# Nanobody replacements against an actinomycete monooxygenase

The starting design was a 112-residue nanobody (VHH) set against the helices and a neighbouring loop of an antibiotic biosynthesis monooxygenase from Actinomycetota.

Target sequence: MFGTFHALWTFDVTDSESWNIAARKSLSVLQARPGFISANIFHSADSPERYLVQTDWQDVGSYRRALGSTEAKIEVWPFLADMHDEPTAFEKLFTMNLDSATEYETSVNDGV

Starting nanobody: EVQLVESGGGLVQAGGSLRLSCVASGINVEDEMMAWYRQPPGNERDWVATIYLDGTLYADSVKGRFTVSRDNAKNTLYLQMNSLEPEDTATYYCWDFFRNIWGQGTLVTVSS

Predicted starting complex, target first:
Amino acid sequence: MFGTFHALWTFDVTDSESWNIAARKSLSVLQARPGFISANIFHSADSPERYLVQTDWQDVGSYRRALGSTEAKIEVWPFLADMHDEPTAFEKLFTMNLDSATEYETSVNDGV
Amino acid sequence: EVQLVESGGGLVQAGGSLRLSCVASGINVEDEMMAWYRQPPGNERDWVATIYLDGTLYADSVKGRFTVSRDNAKNTLYLQMNSLEPEDTATYYCWDFFRNIWGQGTLVTVSS
């Protein structure tokens, strides 16, 4: 059983006010796309300029189609242009909750 | 293994034109979200342009002067640079956003 797909974006932010506005606008655009599950914005506890944006998708195809939308080109691509140079593409391997644990298969050759 | 190899850099006088190439292997550029970045001497990398599916987006500093395109038969990404200015002097990199893979860069020097 394959798990969900997760895109994680990191930023070094100097103007947190304007960055947070752009981030929330980007997430609103992505929220409207088929296959979107959830998103979170995190601020590093140790590095005051470092932010992490997590977006969760049913699969990699839904994520890639979302970034191909006209709305994403306008609102999301400019936001992502300044992201940090780190890997972004993650497949869920394992989930543990208070009452359960689930293992997932991964794909090394998902050509989407 | 995915590889991106840039070429076409060199010395050009202000007002001139240059076309950069980025030859890809291990991916199809047609299916990827591809970008050009540049790193001026002694400075951080700056975003230049992005192409994905039928969409393109340009940084304000290059809009109207630079054009990003693809030749799918040659699996190659291009950056056509016109009306070059000394401020365009940089090492230019192509980047696959979905896979977080960079080329090694090609140097463009614009003399006044």

Numbering runs sequentially along each chain, without an antibody scheme. All structures were predicted, and every outcome came from comparing modelled interfaces, so nothing here was measured.

The binder's CDR2 lay across target R64, L67, G68, K73, W77 and P78. CDR3 covered target Y63, R64, L67, L80 and M83 and reached loop residues E86 and P87, while CDR1 touched R64 and W77. From the framework, Y37 and W47 met target A81, and W102 met target D85.

Each step was made from, and compared with, the best design so far, called the incumbent. Replacement positions always refer to the binder.

## Step 1: F to W at position 97

Tryptophan replaced F97, a CDR3 residue resting against target L67, L80 and M83. The variant scored far below the starting design and was dropped. It had no reliable pose, so crowding by the larger ring was only a possible explanation.

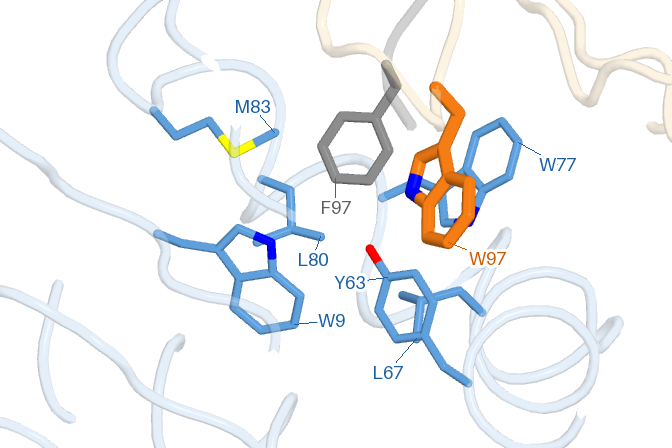
F to W at position 97 near target L67, L80 and M83, with the old side chain gray, the new one orange and target residues blue. Each close-up shows one of several predicted models, with close polar atoms joined by dashes; the text counts only contacts that most of the models share.

## Step 2: F to D at position 98

Next along CDR3, F98 lay against target Y63, R64 and L67. With aspartate there, computed binding fell sharply and the replacement was discarded. No dependable complex emerged. An acid might pair with target R64, but it probably could not make up for the lost nonpolar surface.

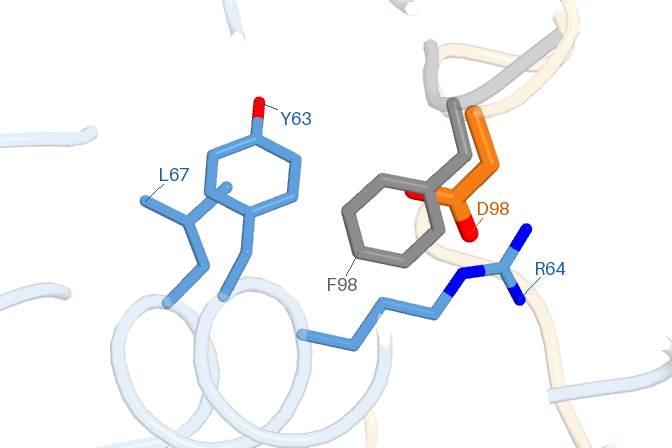
F to D at position 98, laid onto the earlier pose beside target Y63, R64 and L67.

## Step 3: Y to H at position 52, L to E at position 53, L to I at position 57

These replacements all fell in CDR2. Y52 hydrogen-bonded to the backbone of target R64 and touched R64, L67, G68 and W77. L53 met target G68, and L57 met target W77 and P78.

The combination underperformed badly in silico and was not kept. Its placement was uncertain, and the loss could not be assigned to any one replacement.

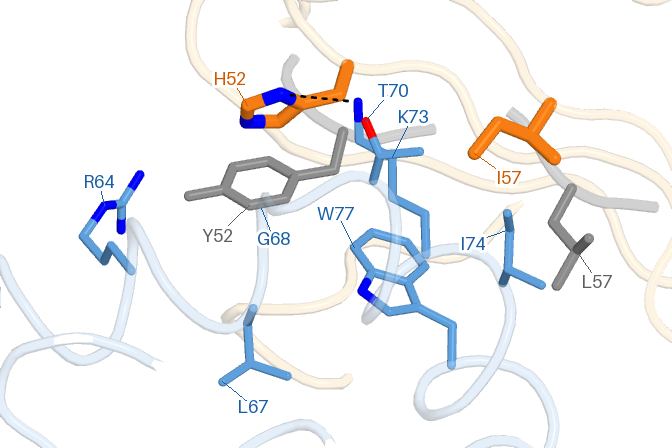
Y to H at position 52 and L to I at position 57, with target R64, L67, G68 and W77.

## Step 4: F to M at position 98

Methionine took over from F98, the ring against target Y63, R64 and L67. This variant was expected to be a much weaker binder, and the starting design stayed. The model could not place it with confidence, which suggested that a flexible nonpolar chain was a poor substitute for a flat ring.

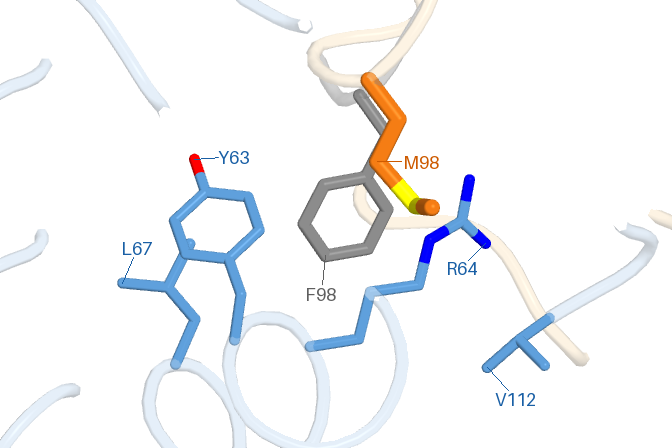
F to M at position 98, overlaid on the earlier pose with target Y63, R64 and L67.

## Step 5: T to W at position 50

Tryptophan replaced the small T50 of CDR2, which touched target W77. The modelled interaction got stronger, and this design became the incumbent. W50 kept the W77 contact and also reached target L80. The broad indole probably covered hydrophobic helix surface that threonine had left open.

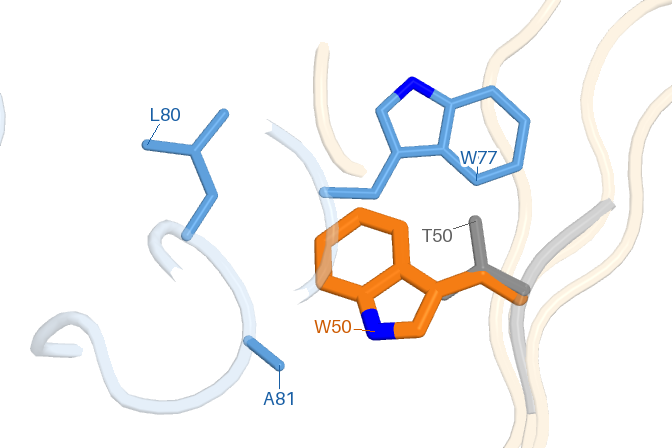
T to W at position 50 beside target W77, L80 and A81.

## Step 6: F to W at position 97

This replacement was repeated with W50 present, where F97 touched target L80 and M83. Computed binding went down steeply, and the incumbent held.

W97 kept those neighbours and added target W9, Y63 and L67, while binder W95 gained target D85. However, binder Y37 lost its hydrogen bond to the backbone of target A81. The bulkier ring may have disturbed the fit nearby despite touching more of the target.

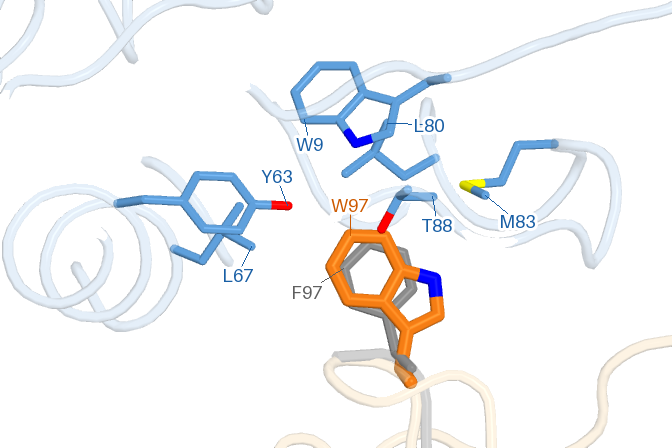
F to W at position 97 among target W9, Y63, L67, L80 and M83.

## Step 7: Y to D at position 52, F to L at position 97, F to I at position 98

Before these replacements, Y52 bonded to the target R64 backbone and touched L67, G68 and W77. F97 met target L80 and M83, and F98 met target Y63, R64 and L67. The variant scored far below the incumbent and was set aside.

The pose shifted. D52 formed a salt bridge with target K73, L97 touched target L67, W77 and L80, and I98 touched target Y63 and R64 while its backbone bonded to T88. Contacts were gained elsewhere, but Y37 lost its bond to target A81, W47 left A81 and L57 left target W77. The smaller side chains together seemed unable to hold the original arrangement.

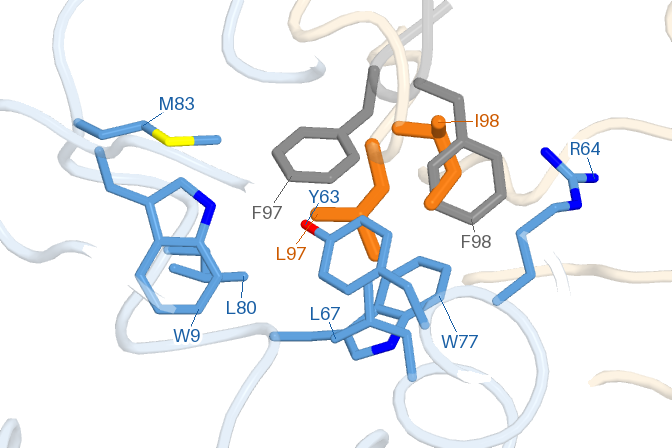
F to L at position 97 and F to I at position 98, with target Y63, R64, L67, W77 and L80.

## Step 8: E to S at position 32, G to D at position 55, N to Y at position 100

In CDR1, E32 made a salt bridge with target R64. G55 in CDR2 only grazed target K73 and W77, and N100 in CDR3 lay against target E86 and P87. The new design outperformed the incumbent in silico, and all three replacements were carried forward.

S32 made no consistent target contact. D55 settled against target K73 and W77, forming a salt bridge with the lysine. Y100 covered target D85, E86 and P87 and hydrogen-bonded to both the side chain and backbone of D85. The new charge pair and loop contacts plausibly outweighed the lost salt bridge, though no replacement was tested alone.

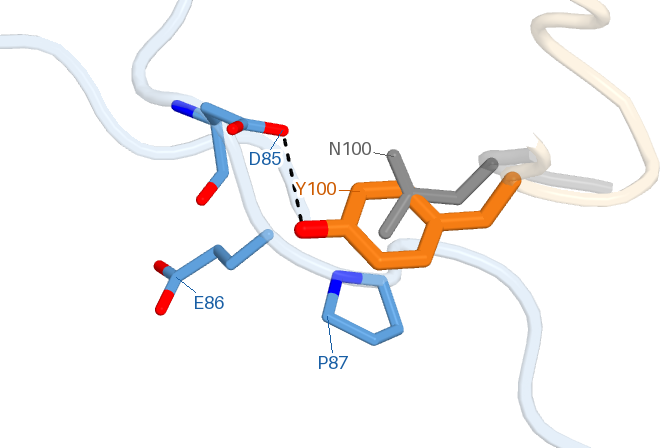
N to Y at position 100 beside target D85, E86 and P87.

## Step 9: Y to W at position 52

Tryptophan replaced Y52, which bonded to the target R64 backbone and sat against L67, G68 and W77. The modelled interaction became much weaker, so tyrosine stayed. No trustworthy pose was found. Indole is wider and lacks the hydroxyl, so it may have upset both the fit and the hydrogen bond.

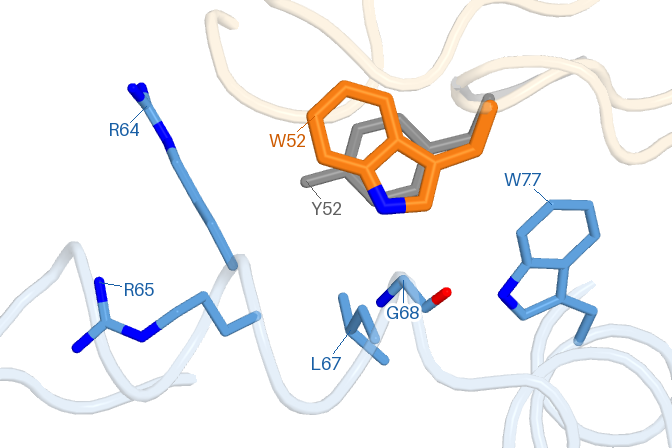
Y to W at position 52 near target R64, L67, G68 and W77.

## Step 10: Y to N at position 52, F to Y at position 98, R to F at position 99

Y52 and F98 both met target R64 and L67, with Y52 also on G68 and W77 and F98 on Y63. R99 in CDR3 merely brushed target V112. Computed binding dropped heavily with these replacements, and none was retained. Without a settled pose, contacts could not explain the loss or divide it among them.

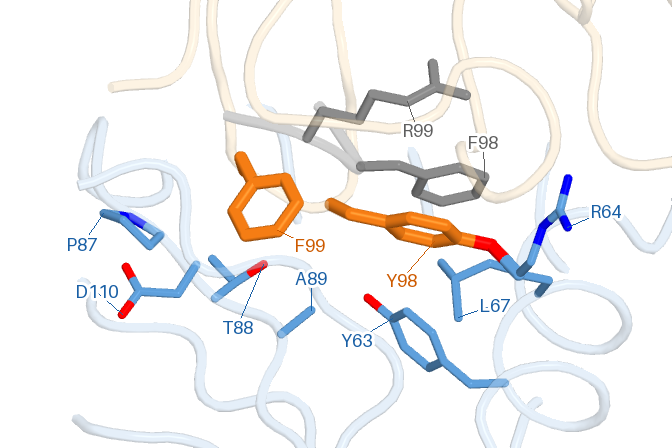
F to Y at position 98 and R to F at position 99, with target Y63, R64, L67 and D110.

## Step 11: F to D at position 98

Aspartate was tried again in the current incumbent, where F98 still touched target Y63, R64 and L67. The variant scored far lower and was dropped. It again lacked a reliable pose, suggesting that the contacts added elsewhere could not compensate for losing this ring.

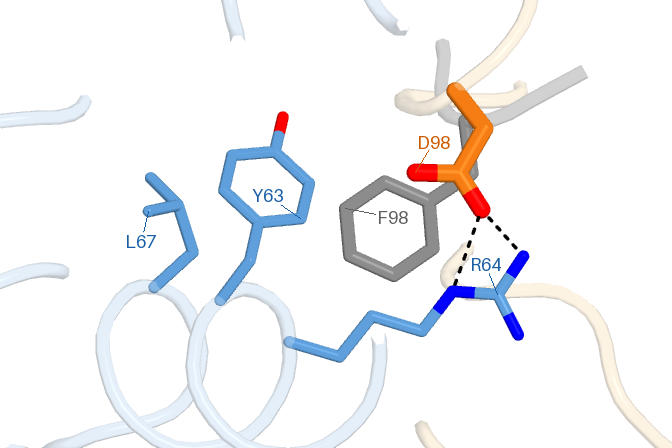
F to D at position 98 near target Y63, R64 and L67.

## Step 12: F to Y at position 98

This replacement added only a hydroxyl to the ring lying on target Y63, R64 and L67. The result was expected to be a far weaker binder, and the incumbent remained. Its position on the target was unresolved. The site may have lacked room or a partner for the hydroxyl.

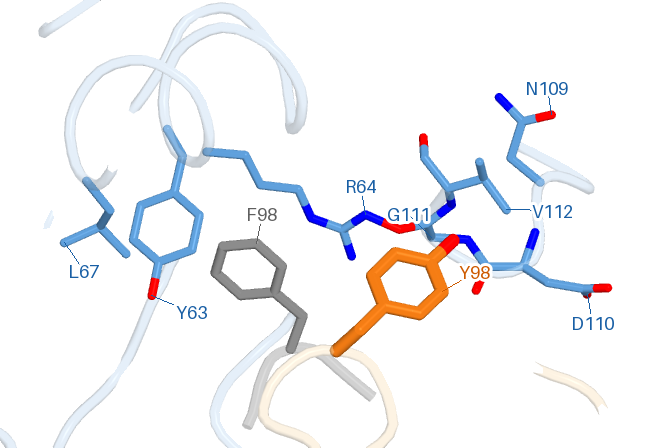
F to Y at position 98, laid onto the earlier pose with target Y63, R64 and L67.

## Step 13: F to E at position 97

Glutamate replaced F97 at its contact with target L80 and M83. Computed binding went far down, and phenylalanine was kept. The model gave no convincing placement. Burying a carboxylate among nonpolar side chains would cost it its surrounding water, a likely reason for the loss.

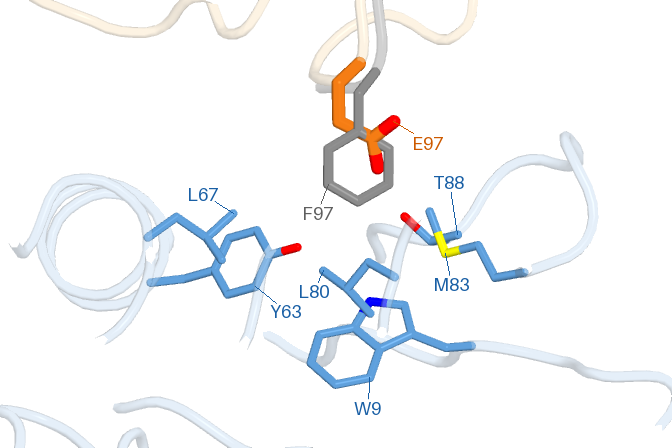
F to E at position 97 among target Y63, L67, L80 and M83.

## Step 14: D to G at position 55, F to I at position 97, Y to H at position 100

In the incumbent, D55 paired with target K73 and touched W77. F97 met target L80 and M83, and Y100 lay along target D85 to P87, bonding to D85. This set underperformed by a wide margin in silico and was discarded.

G55 lost the salt bridge, and I97 only skimmed target M83 and T88. H100 kept the loop packing and backbone bond but lost the bond to the D85 side chain. Binder Y37, W50 and T56 also lost hydrogen bonds. Several anchors appeared to loosen together, so none could be singled out.

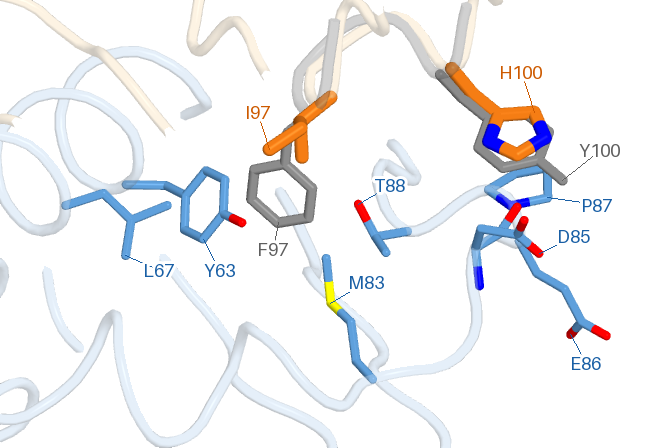
F to I at position 97 and Y to H at position 100, with target M83, D85, E86, P87 and T88.

## Step 15: W to Y at position 50

Tyrosine replaced W50, which by then covered target W77, L80 and A81 and bonded to the W77 backbone. The modelled interaction weakened greatly, leaving the incumbent in place.

Y50 still touched target W77 and A81, but it bonded to the L80 backbone and no longer packed against that leucine. Binder Y37 lost its bond to target A81. Tryptophan's size and ring NH probably suited this helix better.

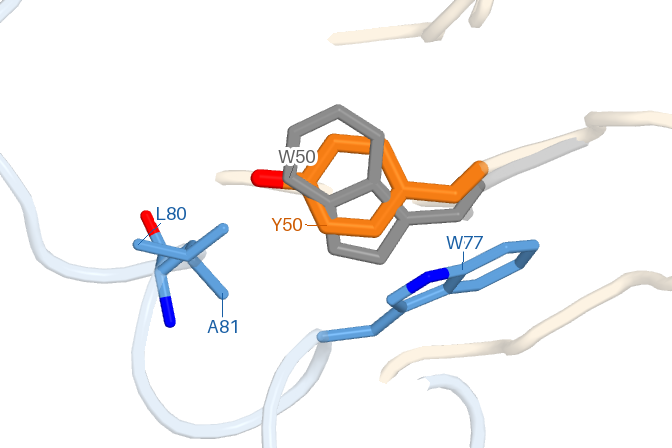
W to Y at position 50 against target W77, L80 and A81.

## Step 16: R to L at position 99

Leucine replaced R99, whose only contact was a faint one with target V112. The variant scored well below the incumbent and was not kept.

L99 had no lasting target contact. Elsewhere, Y37 and W50 lost their bonds to the backbones of target A81 and W77, and W50 left target L80. Local contacts did not explain so large a loss, although an exposed hydrophobic residue might have altered CDR3's shape.

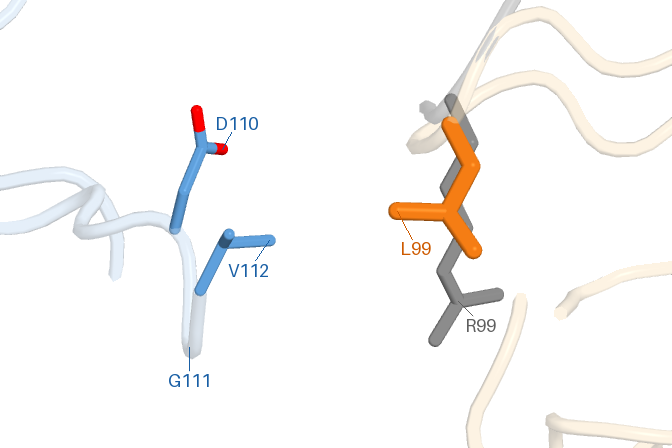
R to L at position 99 near target D110, G111 and V112.

## Step 17: Y to F at position 52, F to L at position 97, F to S at position 98

Y52 bonded to the target R64 backbone, and together the three rings covered target Y63, R64, L67, G68, W77, L80 and M83. Their replacement sent computed binding sharply down, and the incumbent stood. No pose was dependable. Loss of the hydroxyl or of either CDR3 ring could have contributed.

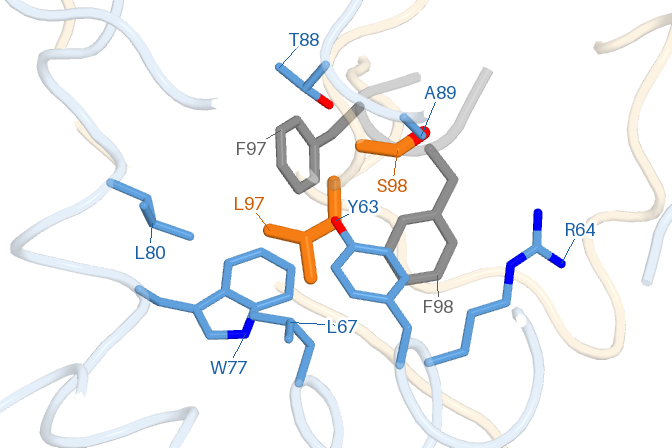
F to L at position 97 and F to S at position 98, with target Y63, R64, L67 and L80.

## Step 18: F to L at position 98

Leucine took the place of F98 against target Y63, R64 and L67. The variant greatly underperformed in silico and was dropped, with its binding mode undetermined. As with methionine, nonpolar character seemed insufficient without the shape of the phenyl ring.

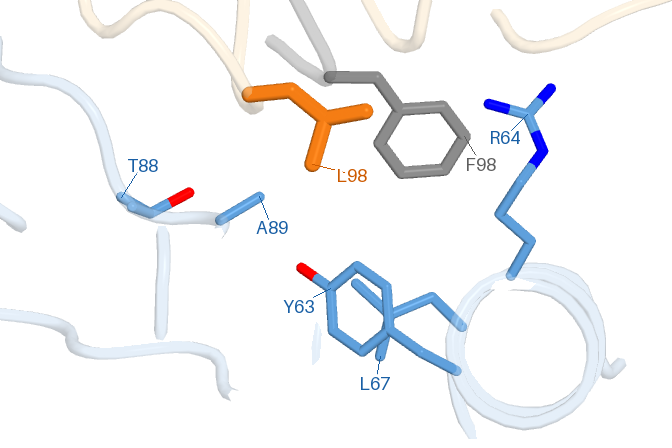
F to L at position 98 beside target Y63, R64 and L67.

## Step 19: R to N at position 99

Asparagine replaced R99, still only in glancing contact with target V112. This design was expected to be a stronger binder and became the incumbent.

N99 merely grazed target R64, so direct contacts did not account for the gain. In the starting design, R99 had sat near that like-charged arginine, and removing the charge may have helped. Leucine had removed it too, so a small polar side chain probably mattered as well.

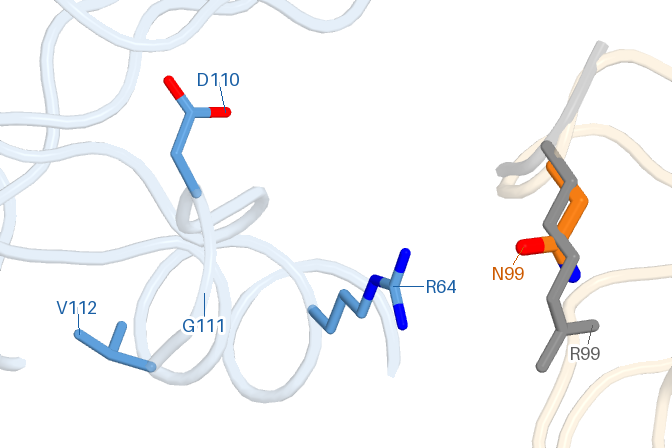
R to N at position 99 near target R64, D110, G111 and V112.

## What this target wants from a binder

The design from step 19 was the best overall, scoring far above the start with a confidently predicted interface. It carried E to S at position 32, T to W at position 50, G to D at position 55, R to N at position 99 and N to Y at position 100.

Final nanobody: EVQLVESGGGLVQAGGSLRLSCVASGINVEDSMMAWYRQPPGNERDWVAWIYLDDTLYADSVKGRFTVSRDNAKNTLYLQMNSLEPEDTATYYCWDFFNYIWGQGTLVTVSS

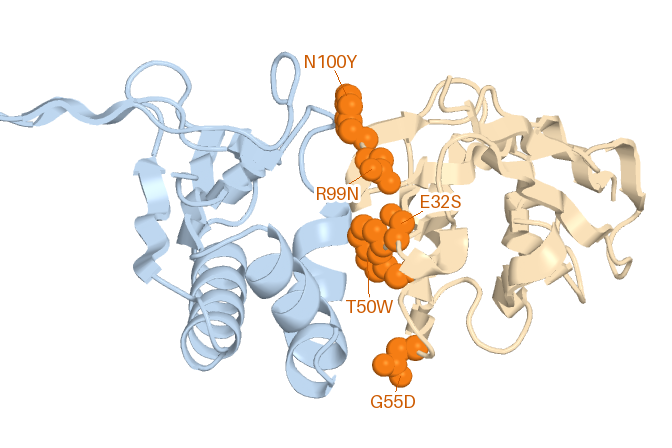
The whole final complex, with the target pale blue, the binder pale orange and side chains that differ from the start as orange spheres.

The predictions favored an aromatic core on the target's helices. This meant binder W50 on target W77, L80 and A81, Y52 on target R64, L67, G68 and W77, F97 on target L80 and M83, and F98 on target R64 and L67. Shape appeared critical, since even exchanging one aromatic for another lowered computed binding sharply at each of these positions.

Around that core, the models favored an acid at position 55 facing target K73 and tyrosine at position 100 on the D85 to P87 loop, although these were gained together with S32. At position 99, they preferred neutral, polar asparagine.

The framework also took part. Binder R45 and W102 engaged target D85, and Y37 bonded to the target A81 backbone. That bond was absent from every lower-scoring variant with a reliable pose, making it a possible sign of good seating.

The predictions argued against acids or a different ring at positions 97 and 98, flexible or branched substitutes for F98, and leucine at position 99. A larger side chain helped where there seemed to be room, but extra contacts alone did not ensure stronger modelled binding.